Side-chain swaps in a minibinder against methylated-DNA--protein-cysteine methyltransferase

The target is methylated-DNA--protein-cysteine methyltransferase from an Acidobacteriota bacterium.

Target sequence: MEIPIVTALYCDIVPTPIGPVRLLGSEDAIEQLFLTEDGPPPGAVLRPNFGGFAARLRAYFGGDVQALETLPVNPPGTPFQQEVWRELRRVGPGSTVSYGELAKRVQRPDASRAVGMANARNPVALVIPCHRVIGSNGKLTGYAYGLDAKRWLLRHEGALLL

Starting binder sequence: SSEEAREALFEAMREEMRQMLAERGDMSAEEKATIDRLLDLLERQAQGDEDVTDDVLARFLDELDDDDYDRAIEFMQMFHAFLMRLPQ

Predicted structure:
Amino acid sequence: MEIPIVTALYCDIVPTPIGPVRLLGSEDAIEQLFLTEDGPPPGAVLRPNFGGFAARLRAYFGGDVQALETLPVNPPGTPFQQEVWRELRRVGPGSTVSYGELAKRVQRPDASRAVGMANARNPVALVIPCHRVIGSNGKLTGYAYGLDAKRWLLRHEGALLL
Amino acid sequence: SSEEAREALFEAMREEMRQMLAERGDMSAEEKATIDRLLDLLERQAQGDEDVTDDVLARFLDELDDDDYDRAIEFMQMFHAFLMRLPQ
């Protein structure tokens, strides 16, 4: 008799110019990416470059701003949250979007506040590009890892000149 | 116990969020009070208070002006990032 086993949760910690990144996931997909100094959570197996994801992060920070665009993600979330995150991923490096425009893209043009909430709950930073959401007036709005990191990312991607 | 460890980490998160809010030199006392109410709702929801639904949060956000909304989203992002880092 064989008992199914959930795949191991791997962890990798990657230094970046905006601080260390902790990846959690499997060989097949990223489930979490946060800018944090935290170590591996209980039960996670430290596996450098699992899925090749750290190499892609290093390429992204080294100037290949397209390196993250096709990475597989498996973000935990409601169907609405996942729809918002999918549409966010269609906003490429060098582009930005407002909450209102994103709400239109998920076919809920009157739900910009709910879209903002889904954006705030993004579990896979950088790859699901919540840093590319800005105010309709061009104002950089909140970012969990600080406006300096958001500005750095947008400059790195060519969406901001200074 | 592991329940006690998780609760202690959640309480530490609550304290850190309030410290970060208090240290914001770019916010008025009224703006900080608004974010404090948001953090209370988020904490209650995370602790299983069924009365704090996403609809309740959305209505709270709908009543904010644009500057308060932008700050609310920032703190919601920080809260979620901390929450997802707690041991399950």

All structures and binding effects described here are computed, and none has been measured.

Candidate 1 carries Leu64Tyr and is predicted to diminish binding relative to the working design, which at this point is the starting binder. Binder position 64 lies in the loop between helices 3 and 4, where its backbone hydrogen-bonds to target Arg113. Tyrosine keeps that bond, so the contacts leave the decline unexplained.

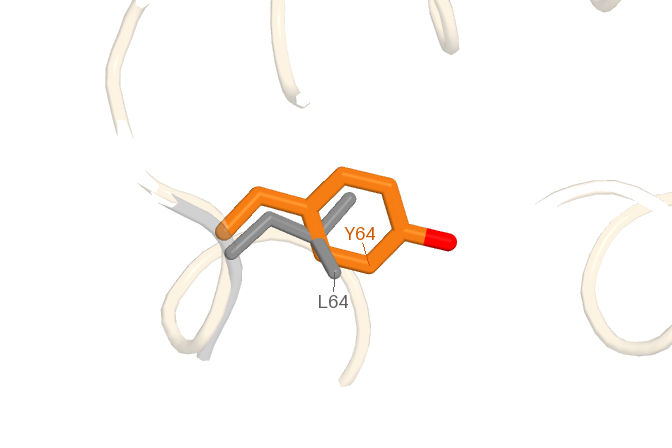
Leu64Tyr, with the old side chain gray and the new one orange; target residues, blue in the close-ups, are too distant to appear here. In every panel, a dashed line is a polar contact in that particular model; the text follows the consensus of the predictions, so the two can differ.

Candidate 2, Met84Gly, is predicted to leave binding essentially unchanged and is not adopted. In helix 4, the methionine rests against target Phe34. Glycine gives up that contact, but its backbone bonds to target Arg22 and binder Ala81 meets target Tyr145, which may compensate.

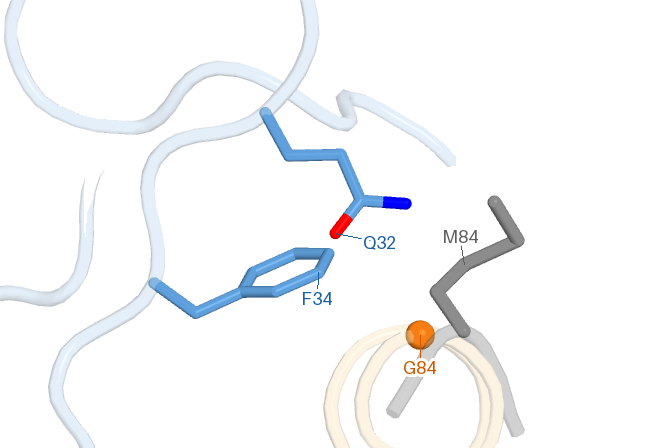
Met84Gly beside target Gln32 and Phe34.

With Leu64Ala, candidate 3 is predicted to diminish binding. The backbone bond to target Arg113 again survives. Since both a larger and a smaller side chain fare worse, leucine may help shape the binder's own loop.

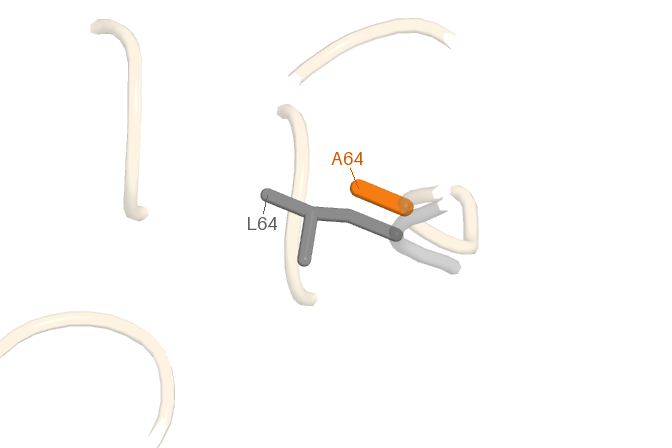
Leu64Ala, with no target residue near enough to draw.

Candidate 4 combines Leu42Ala + Tyr69Glu + Met78Glu and is predicted to diminish binding sharply. In the working design, Leu42 of helix 2 grazes target Arg121. In helix 4, Tyr69 lies against target Tyr99 and Arg113 and bonds to the Ser112 backbone, while Met78 touches target Ala144. The variant cannot be placed reliably on the target, so its contacts are unknown and no single swap can be blamed.

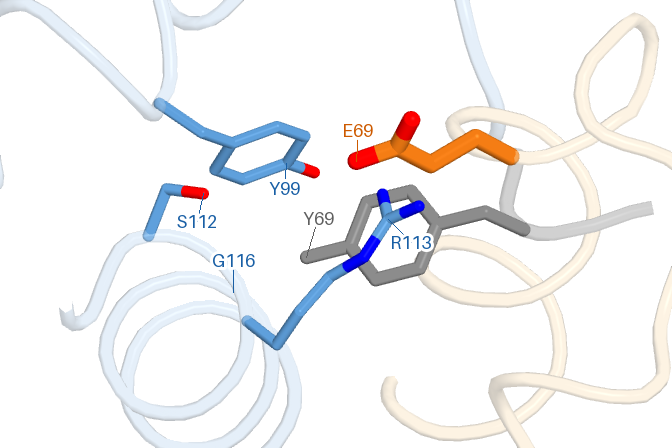
Tyr69Glu near target Tyr99, Ser112, Arg113 and Gly116, with the variant laid onto the earlier design's pose.

Glu74Asp, candidate 5, is predicted to diminish binding. This helix 4 residue stays against target Gly142 and adds a hydrogen bond to its backbone. However, binder Asp70 loses target Thr141 and binder Met78 loses target Ala144. The shorter acid may gain its bond at the expense of the neighboring fit.

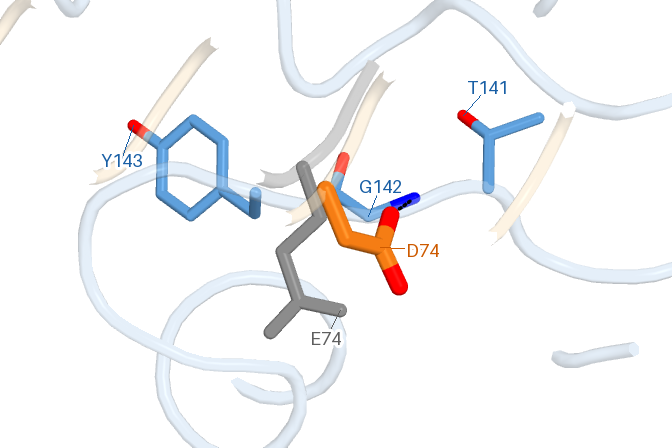
Glu74Asp with target Thr141, Gly142 and Tyr143.

Candidate 6 introduces Asp54Phe, which is predicted to diminish binding greatly. The aspartate, in helix 3, touches target Met117 and forms a salt bridge with target Arg121. Phenylalanine retains only the Met117 contact, and new bonds from binder Gln77 to the backbone of target Gly142 and Tyr143 do not make up the difference. Replacing the arginine's charge partner with a bulky ring is a plausible cause.

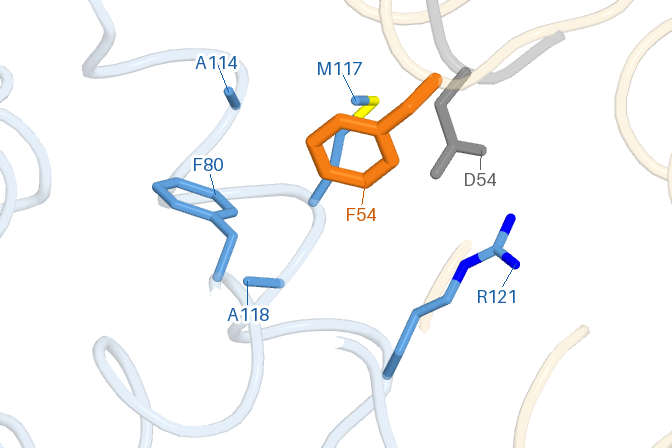
Asp54Phe among target Phe80, Ala114, Met117, Ala118 and Arg121.

In candidate 7, Tyr69Glu alone is predicted to diminish binding. Glutamate still touches target Arg113 but loses Tyr99 and the Ser112 backbone bond. Binder Leu64 and Met76 also let go of target Arg113 and Ala120, respectively. Despite the nearby positive charge, this site appears to suit a broad ring better than an acid.

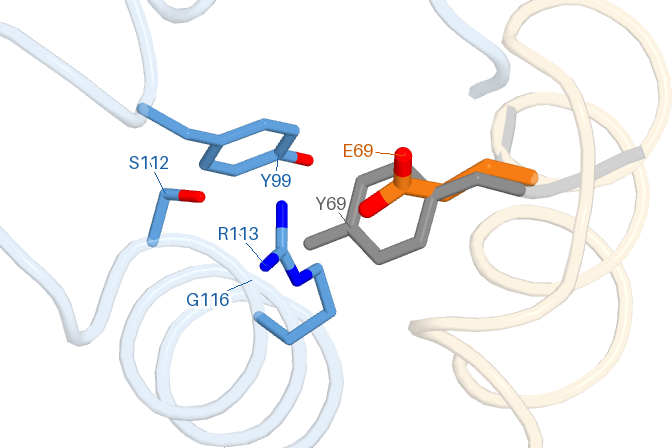
Tyr69Glu with target Tyr99, Ser112, Arg113 and Gly116.

Candidate 8, Ile73Glu + Ala81Leu + Arg85Met, is predicted to diminish binding severely. Along helix 4, position 73 trades its contact with target Gly116 for a hydrogen bond to Tyr99, and binder Tyr69 loses its bond to target Ser112. Leu81 reaches target Tyr145 as well as Phe34. Met85 touches target Arg22, Phe34, Thr36 and Asp38, but lacks the arginine's hydrogen bond to Thr36 and salt bridge to Asp38. The lost bridge and a charge in place of isoleucine could both contribute, though their effects cannot be separated.

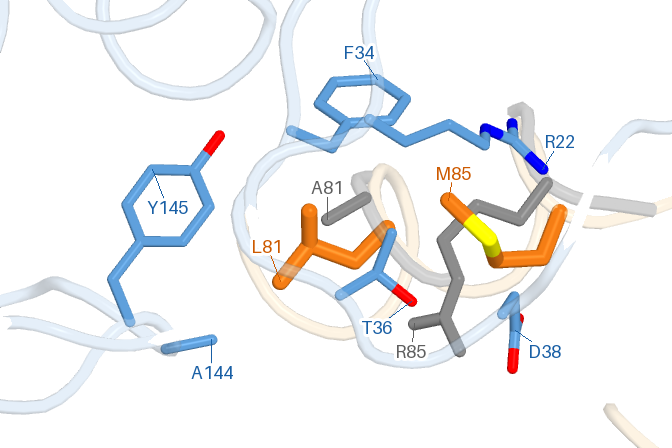
Arg85Met and Ala81Leu with target Arg22, Phe34, Thr36, Asp38, Ala144 and Tyr145.

For candidate 9, Leu57Val + Glu74Met + Arg85Glu is predicted to diminish binding. Val57 in helix 3 and Met74 preserve the earlier contacts with target Met117 and Gly142, respectively. Glu85 finds a salt bridge with target Arg22 but sits close to the like-charged Asp38. Repulsion there is a possible cause, although the swap is not isolated.

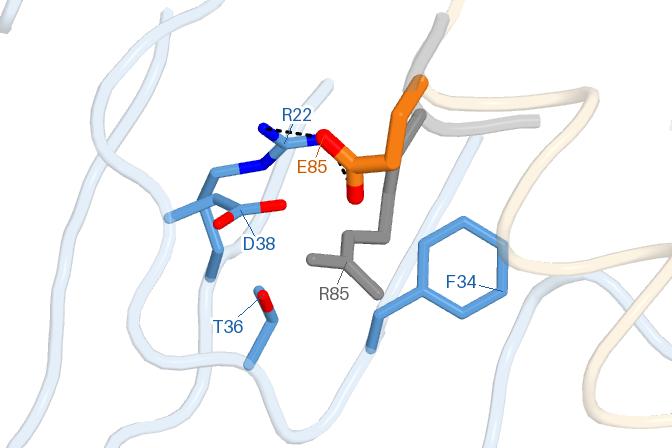
Arg85Glu with target Arg22, Phe34, Thr36 and Asp38.

Candidate 10 carries His80Asn, is predicted to have little effect on binding and is set aside. Asparagine at this helix 4 position stays against target Arg121 without histidine's bond to its backbone. Binder Met84 gains target Pro123, while binder Ala81 and Arg85 lose target Phe34 and Thr36, respectively. These shifts may roughly cancel.

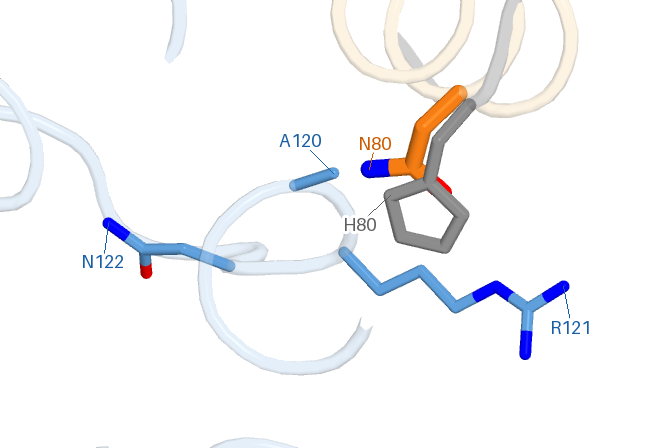
His80Asn beside target Ala120, Arg121 and Asn122.

Arg85Tyr, candidate 11, is predicted to diminish binding. Tyrosine touches target Asp38 but forms neither the salt bridge to it nor the hydrogen bond to Thr36. Every candidate so far that replaces this arginine fares worse, and this single swap supports a role for its positive charge.

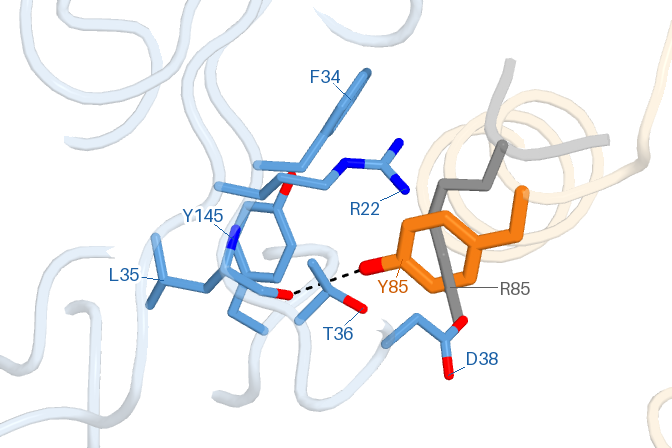
Arg85Tyr with target Arg22, Phe34, Leu35, Thr36, Asp38 and Tyr145.

Candidate 12, Asp62Glu, is predicted to leave binding about level, and the working design stands. Both acids lean on target Arg113 from helix 3, so the extra methylene seems to add little.

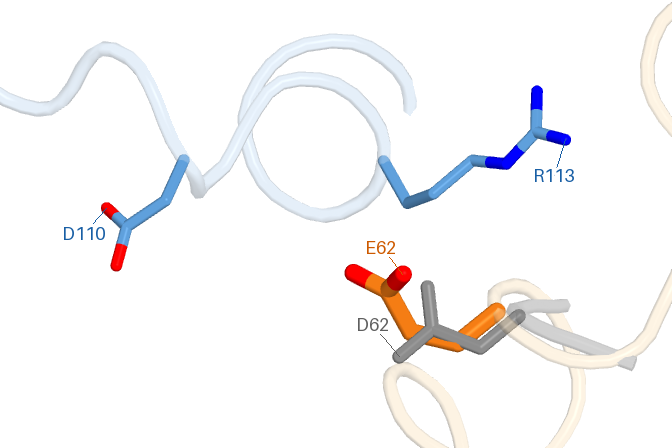
Asp62Glu near target Asp110 and Arg113.

In candidate 13, Tyr69Phe is predicted to boost binding and enters the working design. The ring remains against target Tyr99 and Arg113, the hydroxyl's bond to Ser112 disappears, and the backbone of binder Leu61 gains a bond to target Arg113. Together with the glutamate result, this suggests that the ring matters and the hydroxyl is dispensable, perhaps because a partly buried polar group costs more than its bond repays.

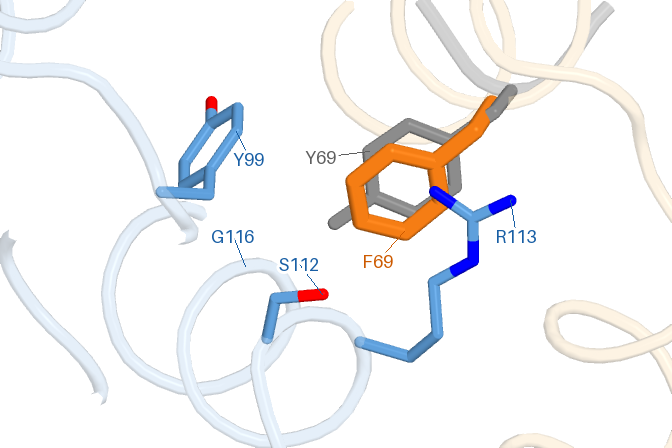
Tyr69Phe with target Tyr99, Ser112, Arg113 and Gly116.

Candidate 14 adds His80Gln, which is predicted to boost binding and is carried forward alongside Phe69. Like asparagine, glutamine touches target Arg121 without the backbone bond. Binder Met84 gains target Pro123 and binder Arg85 gains target Phe34, although bonds from binder Leu61 to target Arg113 and from Arg85 to target Thr36 are lost, as is the contact between binder Met76 and target Ala120. The longer amide may seat this end of helix 4 better, but the contacts do not settle why.

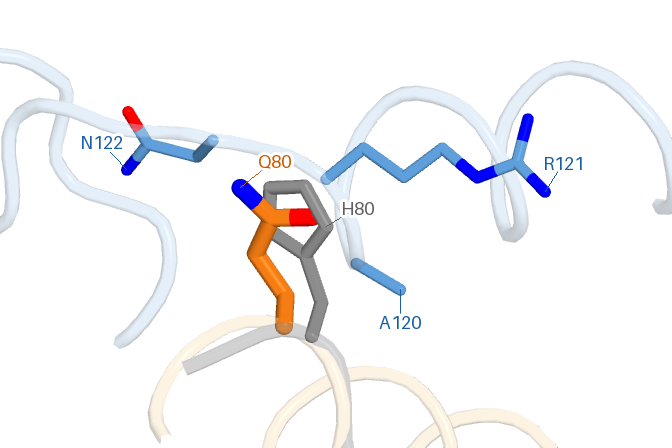
His80Gln beside target Ala120, Arg121 and Asn122.

Candidate 15, Met78Asn + Ala81Gln + Met84Arg, is predicted to diminish binding. The binder shifts its pose, and Gln81, replacing an alanine that touched target Tyr145, adds a bond to the target Ala144 backbone. Asn78 loses that Ala144, while Arg84 abandons methionine's contacts with target Arg22, Gln32, Phe34 and Pro123. Making this largely nonpolar face polar may be responsible, with each swap's share unknown.

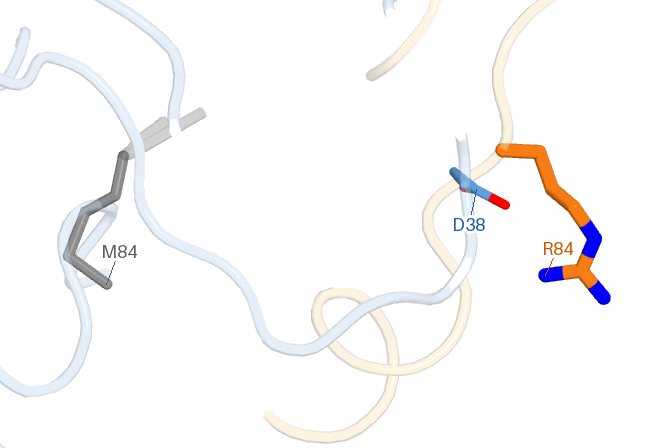
Met84Arg near target Asp38, with the old binder laid onto the new pose.

With Pro87Trp, candidate 16 is predicted to diminish binding. The proline, in the binder's tail, only brushes target Pro42. Tryptophan reaches target Leu24 instead, and binder Asp67 gains a salt bridge with target Lys139. These gains do not account for the decline.

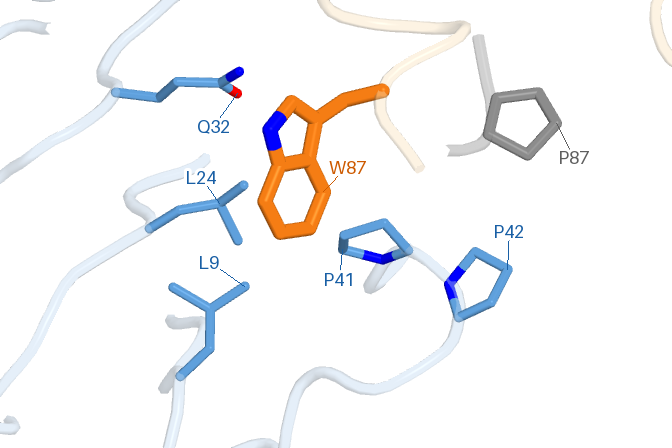
Pro87Trp with target Leu9, Leu24, Gln32, Pro41 and Pro42, the old binder laid onto the new pose.

Candidate 17, Leu57Ile + Leu61Met + Gln77Ser, is predicted to leave binding much as it is and is not kept. Ile57 leaves target Met117 and merely skims Arg121, while Met61 retains Met117 and bonds through its backbone to target Arg113. Ser77, like glutamine, touches target Ala120 and Ala144. Binder Asp54 loses its bridge to target Arg121 and binder Phe69 loses target Tyr99, but new contacts from binder Asp62, Ile73 and Met76 may offset this. The bridge is therefore not essential in every setting.

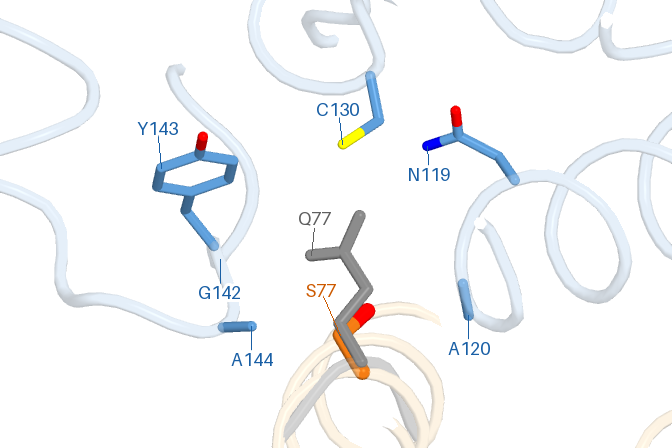
Gln77Ser among target Asn119, Ala120, Cys130, Gly142, Tyr143 and Ala144.

Candidate 18 combines Ala58Leu + Ala81Val + Gln88Asn, is predicted to boost binding and becomes the working design. In helix 3, Ala58 scarcely reaches target Met117, whereas leucine settles against target Arg113 and Ala114. Val81 adds target Phe34 to the Tyr145 contact, and binder Leu61 regains its backbone bond to target Arg113. Neither residue at terminal position 88 holds a lasting contact. Fuller nonpolar packing is a reasonable explanation, but no swap earns individual credit.

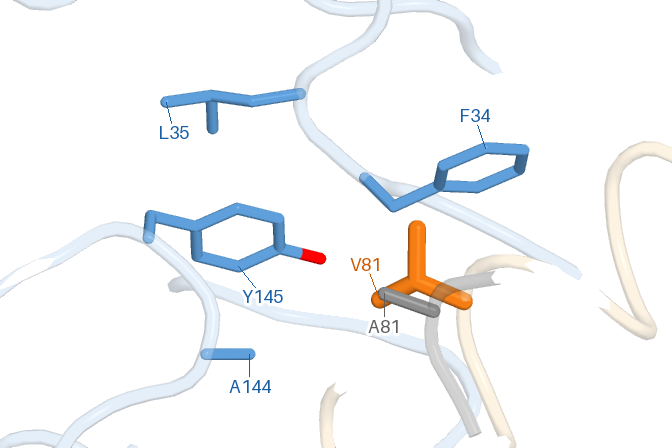
Ala81Val with target Phe34, Leu35, Ala144 and Tyr145.

Candidate 18 is the best design overall, carrying Ala58Leu + Tyr69Phe + His80Gln + Ala81Val + Gln88Asn. Its interface is modelled with confidence, and it is predicted to bind far better than the starting binder.

Final binder sequence: SSEEAREALFEAMREEMRQMLAERGDMSAEEKATIDRLLDLLERQAQGDEDVTDDVLLRFLDELDDDDFDRAIEFMQMFQVFLMRLPN

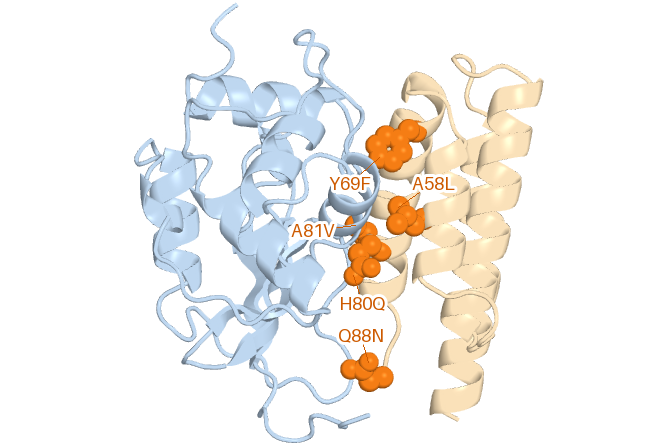
The final complex, with the target pale blue, the binder pale orange and side chains that differ from the start as orange spheres.

For this target, the predictions favor a mostly nonpolar face on binder helices 3 and 4, flanked by complementary charges. The clearest preferences are phenylalanine at binder position 69 against target Tyr99 and Arg113, glutamine at 80 beside target Arg121, aspartate at 54 opposite that same arginine, and arginine at 85 opposite target Asp38. Leucine is favored in the binder's loop at 64, and glutamate over aspartate at 74 by target Gly142. Leu58 against target Arg113 and Ala114, and Val81 against target Phe34 and Tyr145, have support only as part of a combined change. In the final model, binder Leu61, Ile73, Met76 and Gln77 cover target Gly116, Met117 and Ala120.

The predictions disfavor an acid at 69, an aromatic ring at 54, 64 or 87, and loss of the positive charge at 85. Less certainly, they argue against polar replacements at 73, 78 and 81 and arginine at 84. An added hydrogen bond or contact is not enough on its own, as several candidates gain one while their predicted binding falls.